# Substitutions in a minibinder against a DUF5319 protein

The starting design is a 78-residue minibinder that lays two helices against a mostly helical site on a DUF5319 domain-containing protein from Umezawaea.

Target sequence: MAEPEEDHEHPELGDEERAELVGDLSDLAVYQALLEPGGVRGIVVDCGECEEPHFHDWALLRASLEQLLHDGRMRPHEPAYDPDPSSYVTWEYCRGYADGVTASEEAR

Starting design: SPKEAIERVIKAMEELGEIASEEKGEKILERAKRRALQLLIYFVKRGELTDPEEIEKIKEEVEEVFKKKLEEIRRRRQ

A model of the two together, with the target as the first chain:
């Protein structure tokens, strides 16, 4: 049985969690820059609770993370209306793509 | 745009100054600086940034923000 999230009643984020969010915002800026020109609209996340993918456009995901950072509250996810799944990639895909670009640059 | 992408990373670096009075903040600041410089190199190699004066200005801004925020983090640890 999966435990509900409400058992974790922390109204505000700690400094470590806030620092991690800043790192995520930095990563997201890189991922958007590298992938958006090729037609990727954002990131897909598997929801563990509903077992359905959630599709997040770049700008909306960034705004949600910024709100979480500043207010300690996650906005309701705002997935793309009627998304084309082929236009979204996982966070892990983005990391691998960015690492590949970095490796290619260093190999010159 | 290339400039907007790098500015988003710089903005993240600036926000660390409000949060990171801890060792983790320094590591994340270093990562953000590295990412901004990697983006700069990426755009230069692709020909999307070609003006040497603009390239140097962006590099200087990234390094200036990094130095300022690193000093803020270290000062608060005293």
């Amino acid at each position: 049985m999966a435990e509900p999230e409400e058992d974790h009643e922390h109204p505000e984020l700690g400094d470590e969690e806030r620092a991690e969010l800043v790192g995520d915002l930095s990563d997201l800026a890189v991922y958007q820059a590298l992938l958006e020109p090729g037609g990727v609209r954002g990131i897909v996340v598997d929801c563990g609770e509903c077992e359905e993918p959630h599709f997040h456009d770049w700008a909306l995901l960034r705004a949600s993370l910024e709100q979480l950072l500043h207010d300690g509250r996650m906005r309701p996810h705002e997935p793309a209306y009627d998304p084309d799944p082929s236009s979204y990639v996982t966070w892990e895909y983005c990391r691998g793509y960015a690492d590949g670009v970095t490796a290619s640059e260093e190999a010159r | 745009s290339p400039k907007e992408a790098i500015e988003r990373v710089i903005k993240a670096m600036e926000e660390l100054g409000e949060i990171a009075s801890e060792e983790k903040g320094e590591k994340i600041l270093e990562r953000a600086k590295r990412r901004a410089l990697q983006l700069l190199i990426y755009f230069v190699k692709r020909g999307e940034l070609t003006d040497p004066e603009e390239i140097e200005k962006i590099k200087e801004e990234v390094e200036e923000v990094f130095k300022k925020k690193l000093e803020e983090i270290r000062r608060r640890r005293q």

On binder helix 1, Arg8, Ala12, Glu15, Leu16 and Ile19 follow the target from Ala29 back to Asp15. On helix 2, Lys24 forms salt bridges with target Glu16 and Glu20, and Arg35 forms one with target Asp27. Further along, binder Leu39, Tyr42 and Phe43 cover a nonpolar patch made of target Val30, Ala33, Leu34 and Val101. All structures and outcomes here are computed rather than measured, so read every binding effect as a prediction.

1. Binder Lys24 to Leu and Arg31 to Pro. The lysine pairs with target Glu16 and Glu20, while the arginine only grazes target Gly23, Asp24 and Asp27. Grafting both onto the starting design loosens its predicted grip, so neither is kept. No reliable pose emerges. Lost salt bridges could be responsible, as could a proline disrupting helix 2.

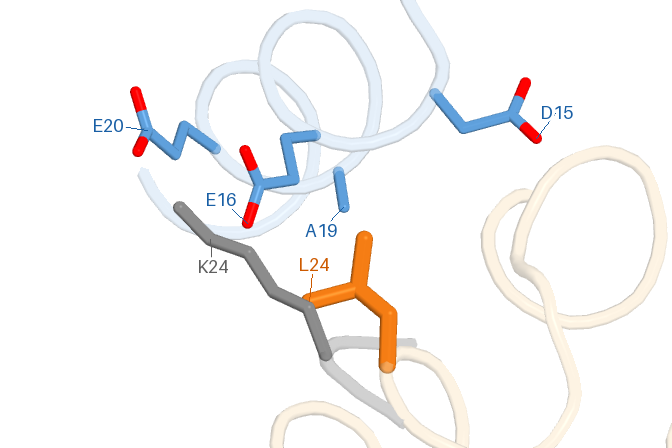
Lys24 to Leu near target Glu16 and Glu20, with the old side chain gray, the new one orange and target residues blue. Only one of the repeated predictions is pictured each time, with dashes for its possible hydrogen bonds; the text follows the consensus of the predictions, so the two can differ.

2. Val9 to Trp and Ala32 to His. Both old residues brush target Ser26, and the valine also skims target Ala29 and Val30. This variant is predicted to lose a great deal of affinity and is dropped. Its placement is uncertain, but two bulky rings may not fit where small side chains sat.

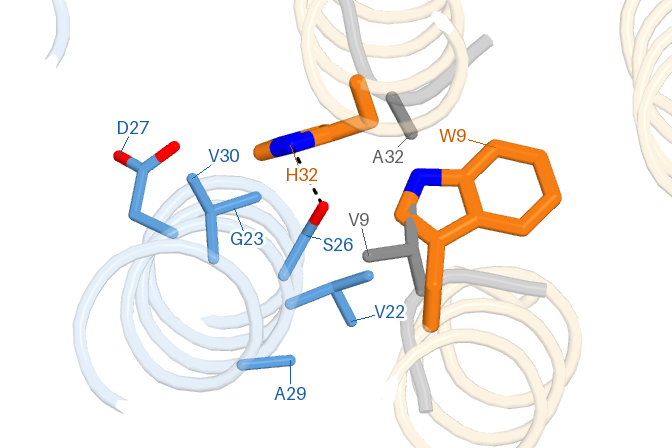
Val9 to Trp and Ala32 to His around target Ser26, Ala29 and Val30.

3. Lys24 to Arg, replacing the partner of target Glu16 and Glu20. Computed for this substitution: essentially unaltered binding, so the parent sequence stays. The arginine bridges only to target Glu16, and binder Lys11 gains a salt bridge with target Glu66. Either positive side chain seems to suit this acidic spot.

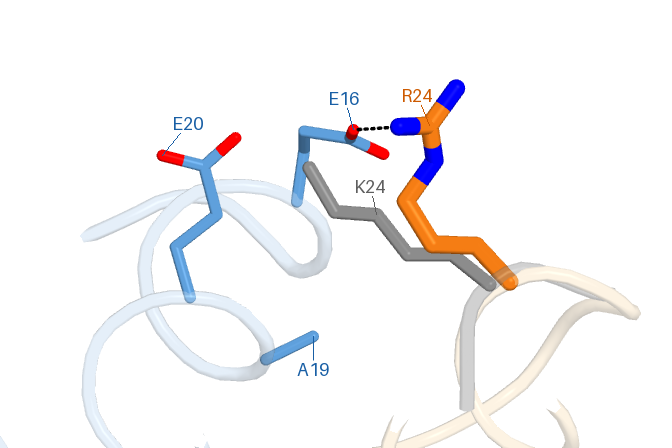
Lys24 to Arg beside target Glu16, Ala19 and Glu20.

4. Arg31 to Lys and Leu39 to Tyr. The arginine has only glancing contacts, whereas the leucine rests on target Val30 and Ala33. Here's what the pair does to this binder: it lowers predicted affinity, and is discarded. There is no dependable pose to inspect. Tyrosine may be too large or polar for that patch, though the lysine could also contribute.

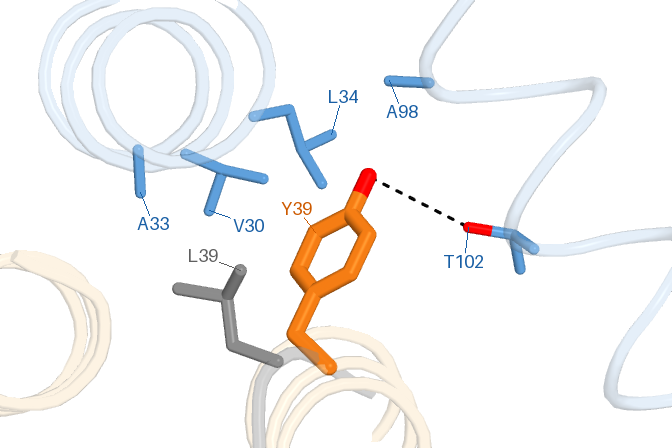
Leu39 to Tyr near target Val30, Ala33 and Leu34.

5. Lys3 to Arg and Lys45 to Arg. Lys3 has no lasting contact, and Lys45 sits near the like charge of target Arg108. Adding both to the parent sequence improves its modeled grip, and they carry forward. Arg3 stays off the interface, while Arg45 lies against target Glu105. Trading a repulsive neighbor for an acidic one plausibly helps, although neither substitution is tested alone.

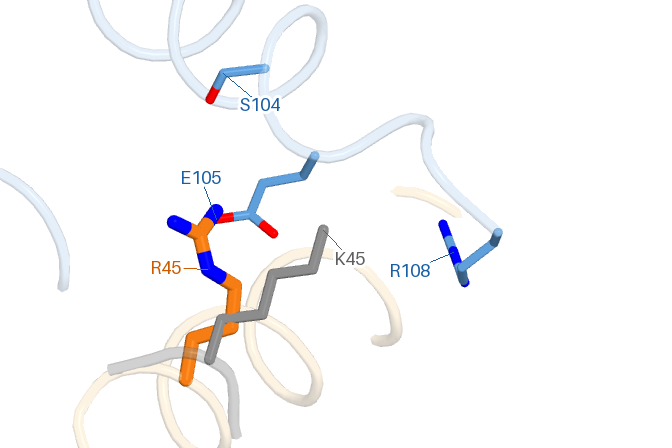
Lys45 to Arg beside target Glu105 and Arg108.

6. Val9 to Ile and Ile28 to Leu. The valine now touches target Ser26, and the isoleucine meets target Ala19 and Val22. The variant is expected to gain affinity and becomes the parent sequence. Ile9 reaches target Val30, Leu28 keeps target Ala19, and binder Leu39 picks up target Leu34. Together these modest shape changes may seat the nonpolar surfaces better.

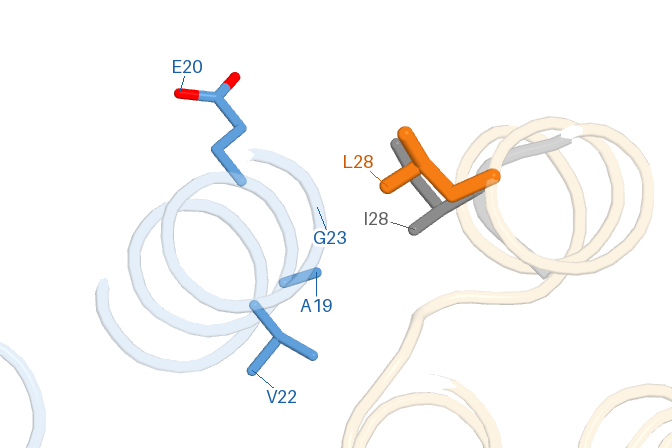
Ile28 to Leu near target Ala19 and Val22.

7. Ile9 to Gln and Arg31 to Tyr. Ile9 rests on target Val30, and Arg31 by now forms a salt bridge with target Asp27. Computed for the pair: much weaker binding, so both are rejected. Gln9 hydrogen-bonds to target Ser26, but Tyr31 hardly reaches target Asp27, and binder Ala12 and Leu28 lose packing. The new hydrogen bonding probably cannot repay the lost charge pair and nonpolar contact.

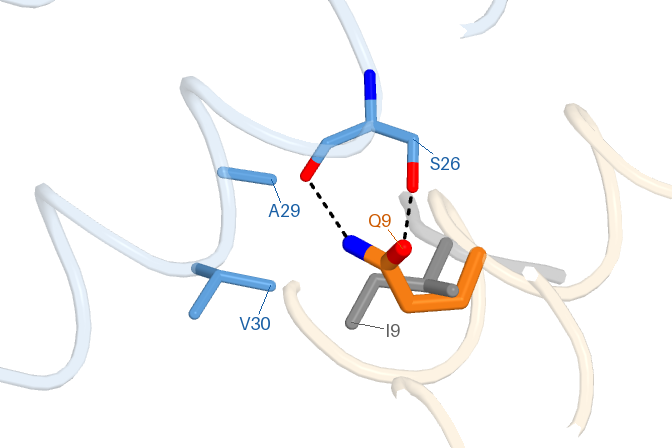
Ile9 to Gln beside target Ser26, Ala29 and Val30.

8. Leu16 to Phe and Tyr42 to Glu. The leucine covers target Ala19 and Val22, and the tyrosine leans on target Leu34. Here's what they do: predicted affinity falls sharply, and the parent sequence stands. The binder cannot be placed with confidence. A charge against target Leu34 and crowding by the phenylalanine are both possible causes.

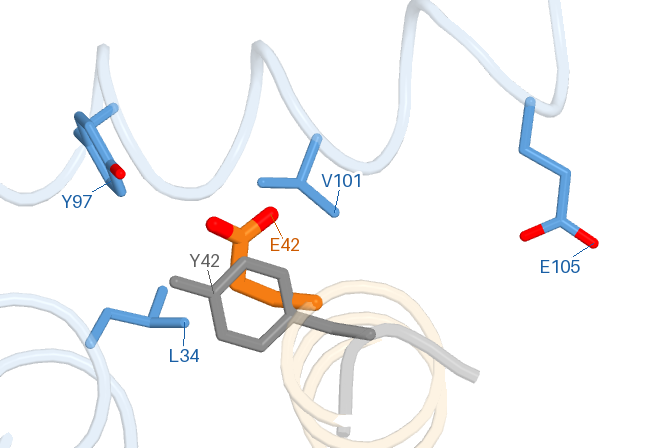
Tyr42 to Glu near target Leu34, Val101 and Glu105.

9. Arg8 to Tyr, Ala12 to Val, Leu28 to Phe and Arg34 to Thr. Arg8 touches target Ala29 and Arg62, Ala12 target Ser26, and Leu28 target Ala19, while Arg34 grazes target Glu106. Grafting the set loosens the predicted grip, so it is dropped. Tyr8 hydrogen-bonds to target Glu66, Val12 shifts to target Val22 and Leu25, and Phe28 spans target Ala19 and Glu20. Added bulk may disturb the fit, but no single substitution can be blamed.

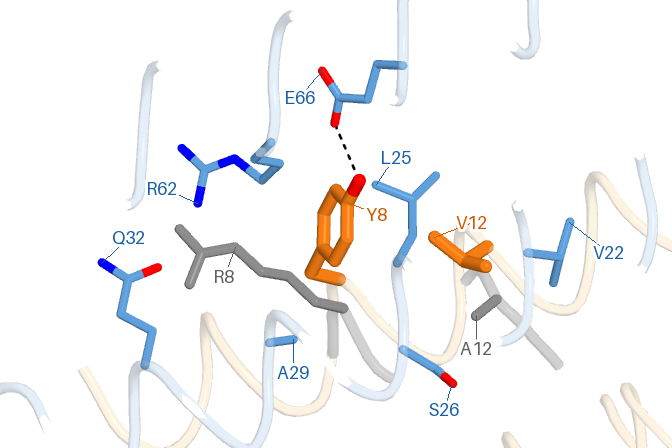
Arg8 to Tyr and Ala12 to Val among target Leu25, Ser26, Arg62 and Glu66.

10. Arg8 to Leu, Leu16 to Tyr, Ile19 to Val and Arg45 to Asp. On the target, Arg8 meets Ala29 and Arg62, Leu16 meets Ala19 and Val22, Ile19 meets Arg18 and Ala19, and Arg45 bridges to Glu105. This variant is predicted to lose affinity and is not kept. Leu8 contacts target Ser26 and Ala29, Tyr16 loses target Val22, and Val19 scarcely reaches the surface. Asp45 turns attraction to target Glu105 into repulsion, likely one of several costs.

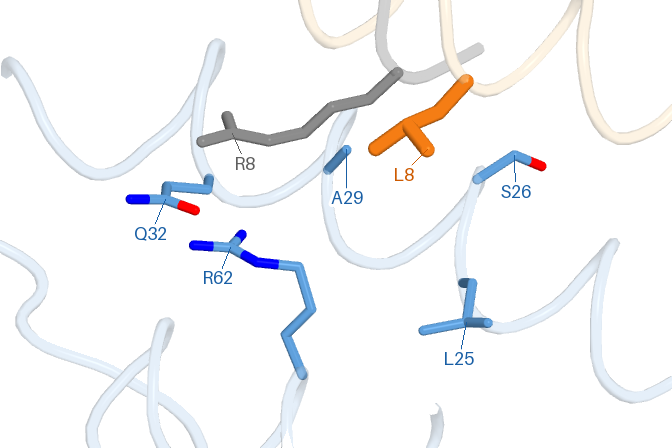
Arg8 to Leu near target Ser26, Ala29 and Arg62.

11. Ile19 to Glu, where the isoleucine lies against target Arg18 and Ala19. Computed for this substitution: weaker binding, so isoleucine stays. The glutamate still touches target Arg18, but forms no salt bridge and gives up target Ala19. Nonpolar coverage appears more useful here than an opposite charge.

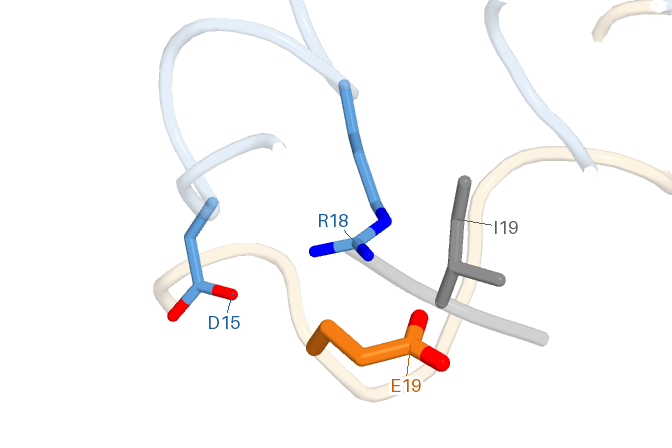
Ile19 to Glu near target Asp15 and Arg18, with the old binder overlaid on the new pose.

12. Ala12 to Ile, where the alanine sits against target Ser26. Here's what that does to this binder: it greatly lowers modeled affinity, and is rejected. Ile12 adds contact with target Leu25, but binder Arg8, Glu15 and Leu16 each lose packing. The larger side chain probably props helix 1 away from the target, consistent with the valine-containing variant in step 9.

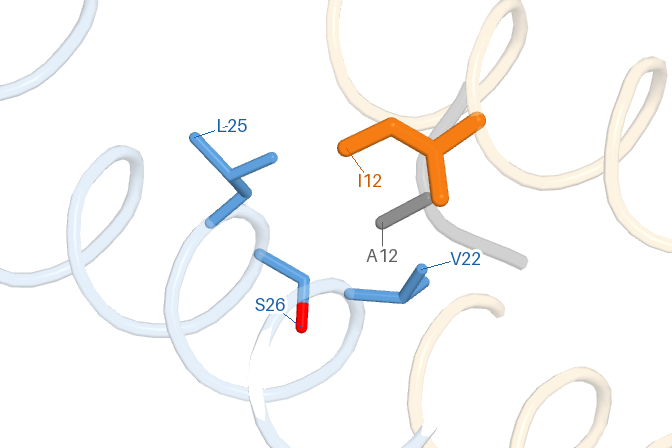
Ala12 to Ile beside target Val22, Leu25 and Ser26.

13. Arg34 to Gln, where the arginine only skims target Glu106. Grafting it onto the parent sequence leaves the predicted grip about the same, and it is not adopted. Gln34 makes no persistent contact, suggesting that this position contributes little.

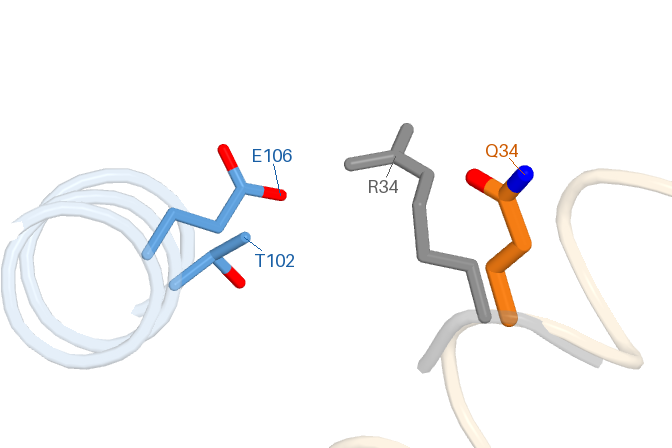
Arg34 to Gln near target Thr102 and Glu106.

14. Leu16 to Glu, where the leucine covers target Ala19 and Val22. The variant is expected to lose affinity, so leucine stays. The glutamate keeps only target Val22. Stripping water from a carboxylate against a nonpolar surface is costly, which likely explains the loss.

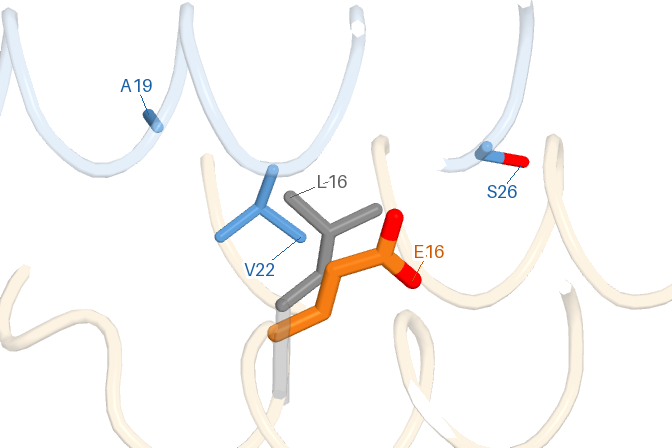
Leu16 to Glu beside target Ala19 and Val22.

15. Tyr42 to Val, where the tyrosine leans on target Leu34. Computed for this substitution: tighter binding, and it joins the parent sequence. Val42 retains that contact, binder Ile41 reaches target Glu105, and binder Arg46 hydrogen-bonds to the backbone of target Ala33 and Leu34. A smaller side chain that remains nonpolar may let this end of helix 2 settle closer.

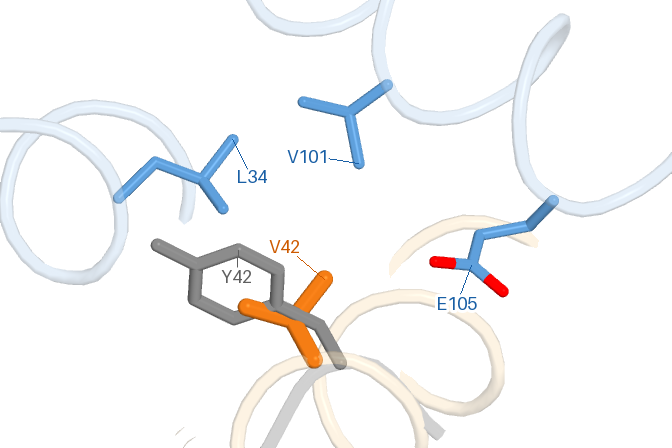
Tyr42 to Val near target Leu34, Val101 and Glu105.

16. Arg8 to Glu and Ile9 to Val. Arg8 lies on target Ala29 and the like-charged Arg62, and Ile9 on target Val30. Here's what the pair does: it lowers predicted affinity steeply, and is discarded. Glu8 ends up near target Glu66, exchanging one repulsion for another. Val9 returns to target Ser26, and binder Leu39 slips from target Ala33 and Leu34 to Val30. Both charge and altered packing may matter.

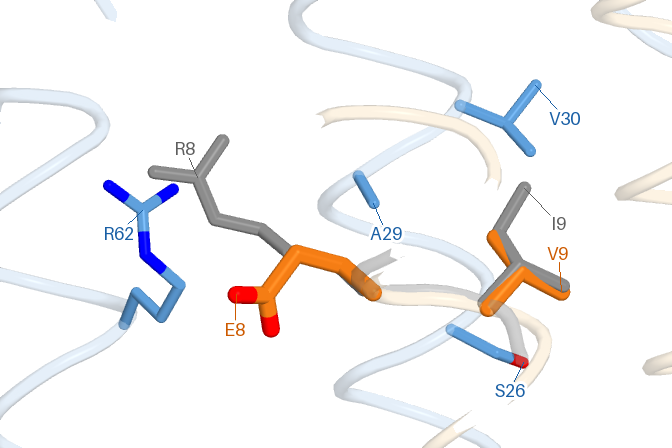
Arg8 to Glu and Ile9 to Val around target Ser26, Ala29, Val30 and Arg62.

17. Ala5 to Gly, Glu15 to Tyr, Glu22 to Asn and Arg35 to Glu. Ala5 brushes target Ala29 and Ala33, Glu15 touches target Val22, and loop residue Glu22 has no stable contact. Arg35 rests on target Val30 and bridges to target Asp99, close to target Arg95. Grafting the set improves the predicted grip, and it is kept. Tyr15 spreads over target Val22, Leu69 and His70. Glu35 hydrogen-bonds to target Ser26 and keeps target Val30, despite lying against acidic target Asp27. Gly5 and Asn22 make only faint contact. The tyrosine's wider reach and the new hydrogen bond are plausible contributors, but neither is isolated.

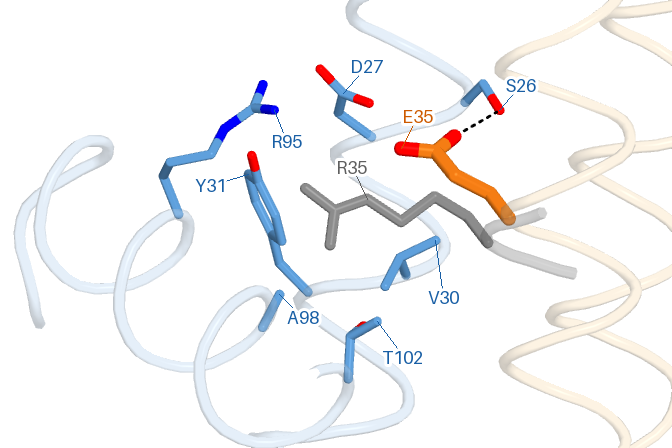
Arg35 to Glu among target Ser26, Asp27, Val30 and Arg95.

The best design comes from step 17. It has a confidently modeled interface and is predicted to bind far better than the start. It carries Lys3 to Arg, Ala5 to Gly, Val9 to Ile, Glu15 to Tyr, Glu22 to Asn, Ile28 to Leu, Arg35 to Glu, Tyr42 to Val and Lys45 to Arg.

Final design: SPREGIERIIKAMEYLGEIASNEKGEKLLERAKREALQLLIVFVRRGELTDPEEIEKIKEEVEEVFKKKLEEIRRRRQ

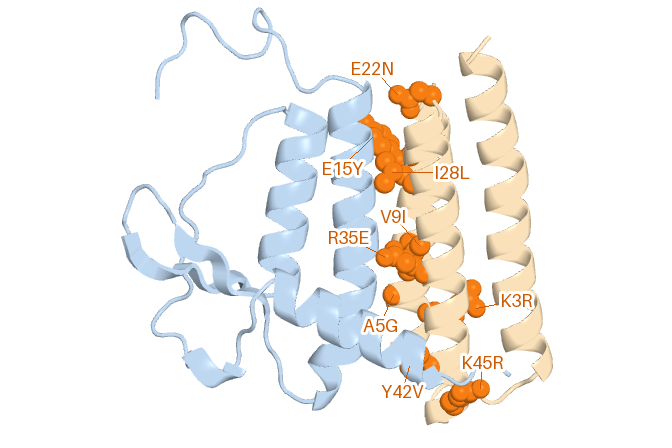
The whole final complex, with the target pale blue, the binder pale orange and side chains that differ from the start as orange spheres.

For this target, the predictions favor a close-fitting nonpolar face with positive residues placed opposite the target's acids. On helix 1, that means a small Ala12 against target Ser26, and aliphatic Leu16 and Ile19 over target Arg18, Ala19 and Val22. Position 15 has room for an aromatic ring reaching target Leu69 and His70.

On helix 2, they favor Leu28 on target Ala19, with Leu39, a compact Val42 and Phe43 over target Ala33 and Leu34. Lys or Arg at binder position 24 faces target Glu16, while Arg31 and Arg45 face target Asp27 and Glu105, respectively. The evidence is cleanest at binder positions 12, 16, 19, 24 and 42, where substitutions are made alone.

The predictions argue against bulk at binder position 12 and acids at 16 or 19. Less certainly, because these come in combinations, they also disfavor Trp or Gln at 9, proline at 31, and acids at 8, 42 or 45.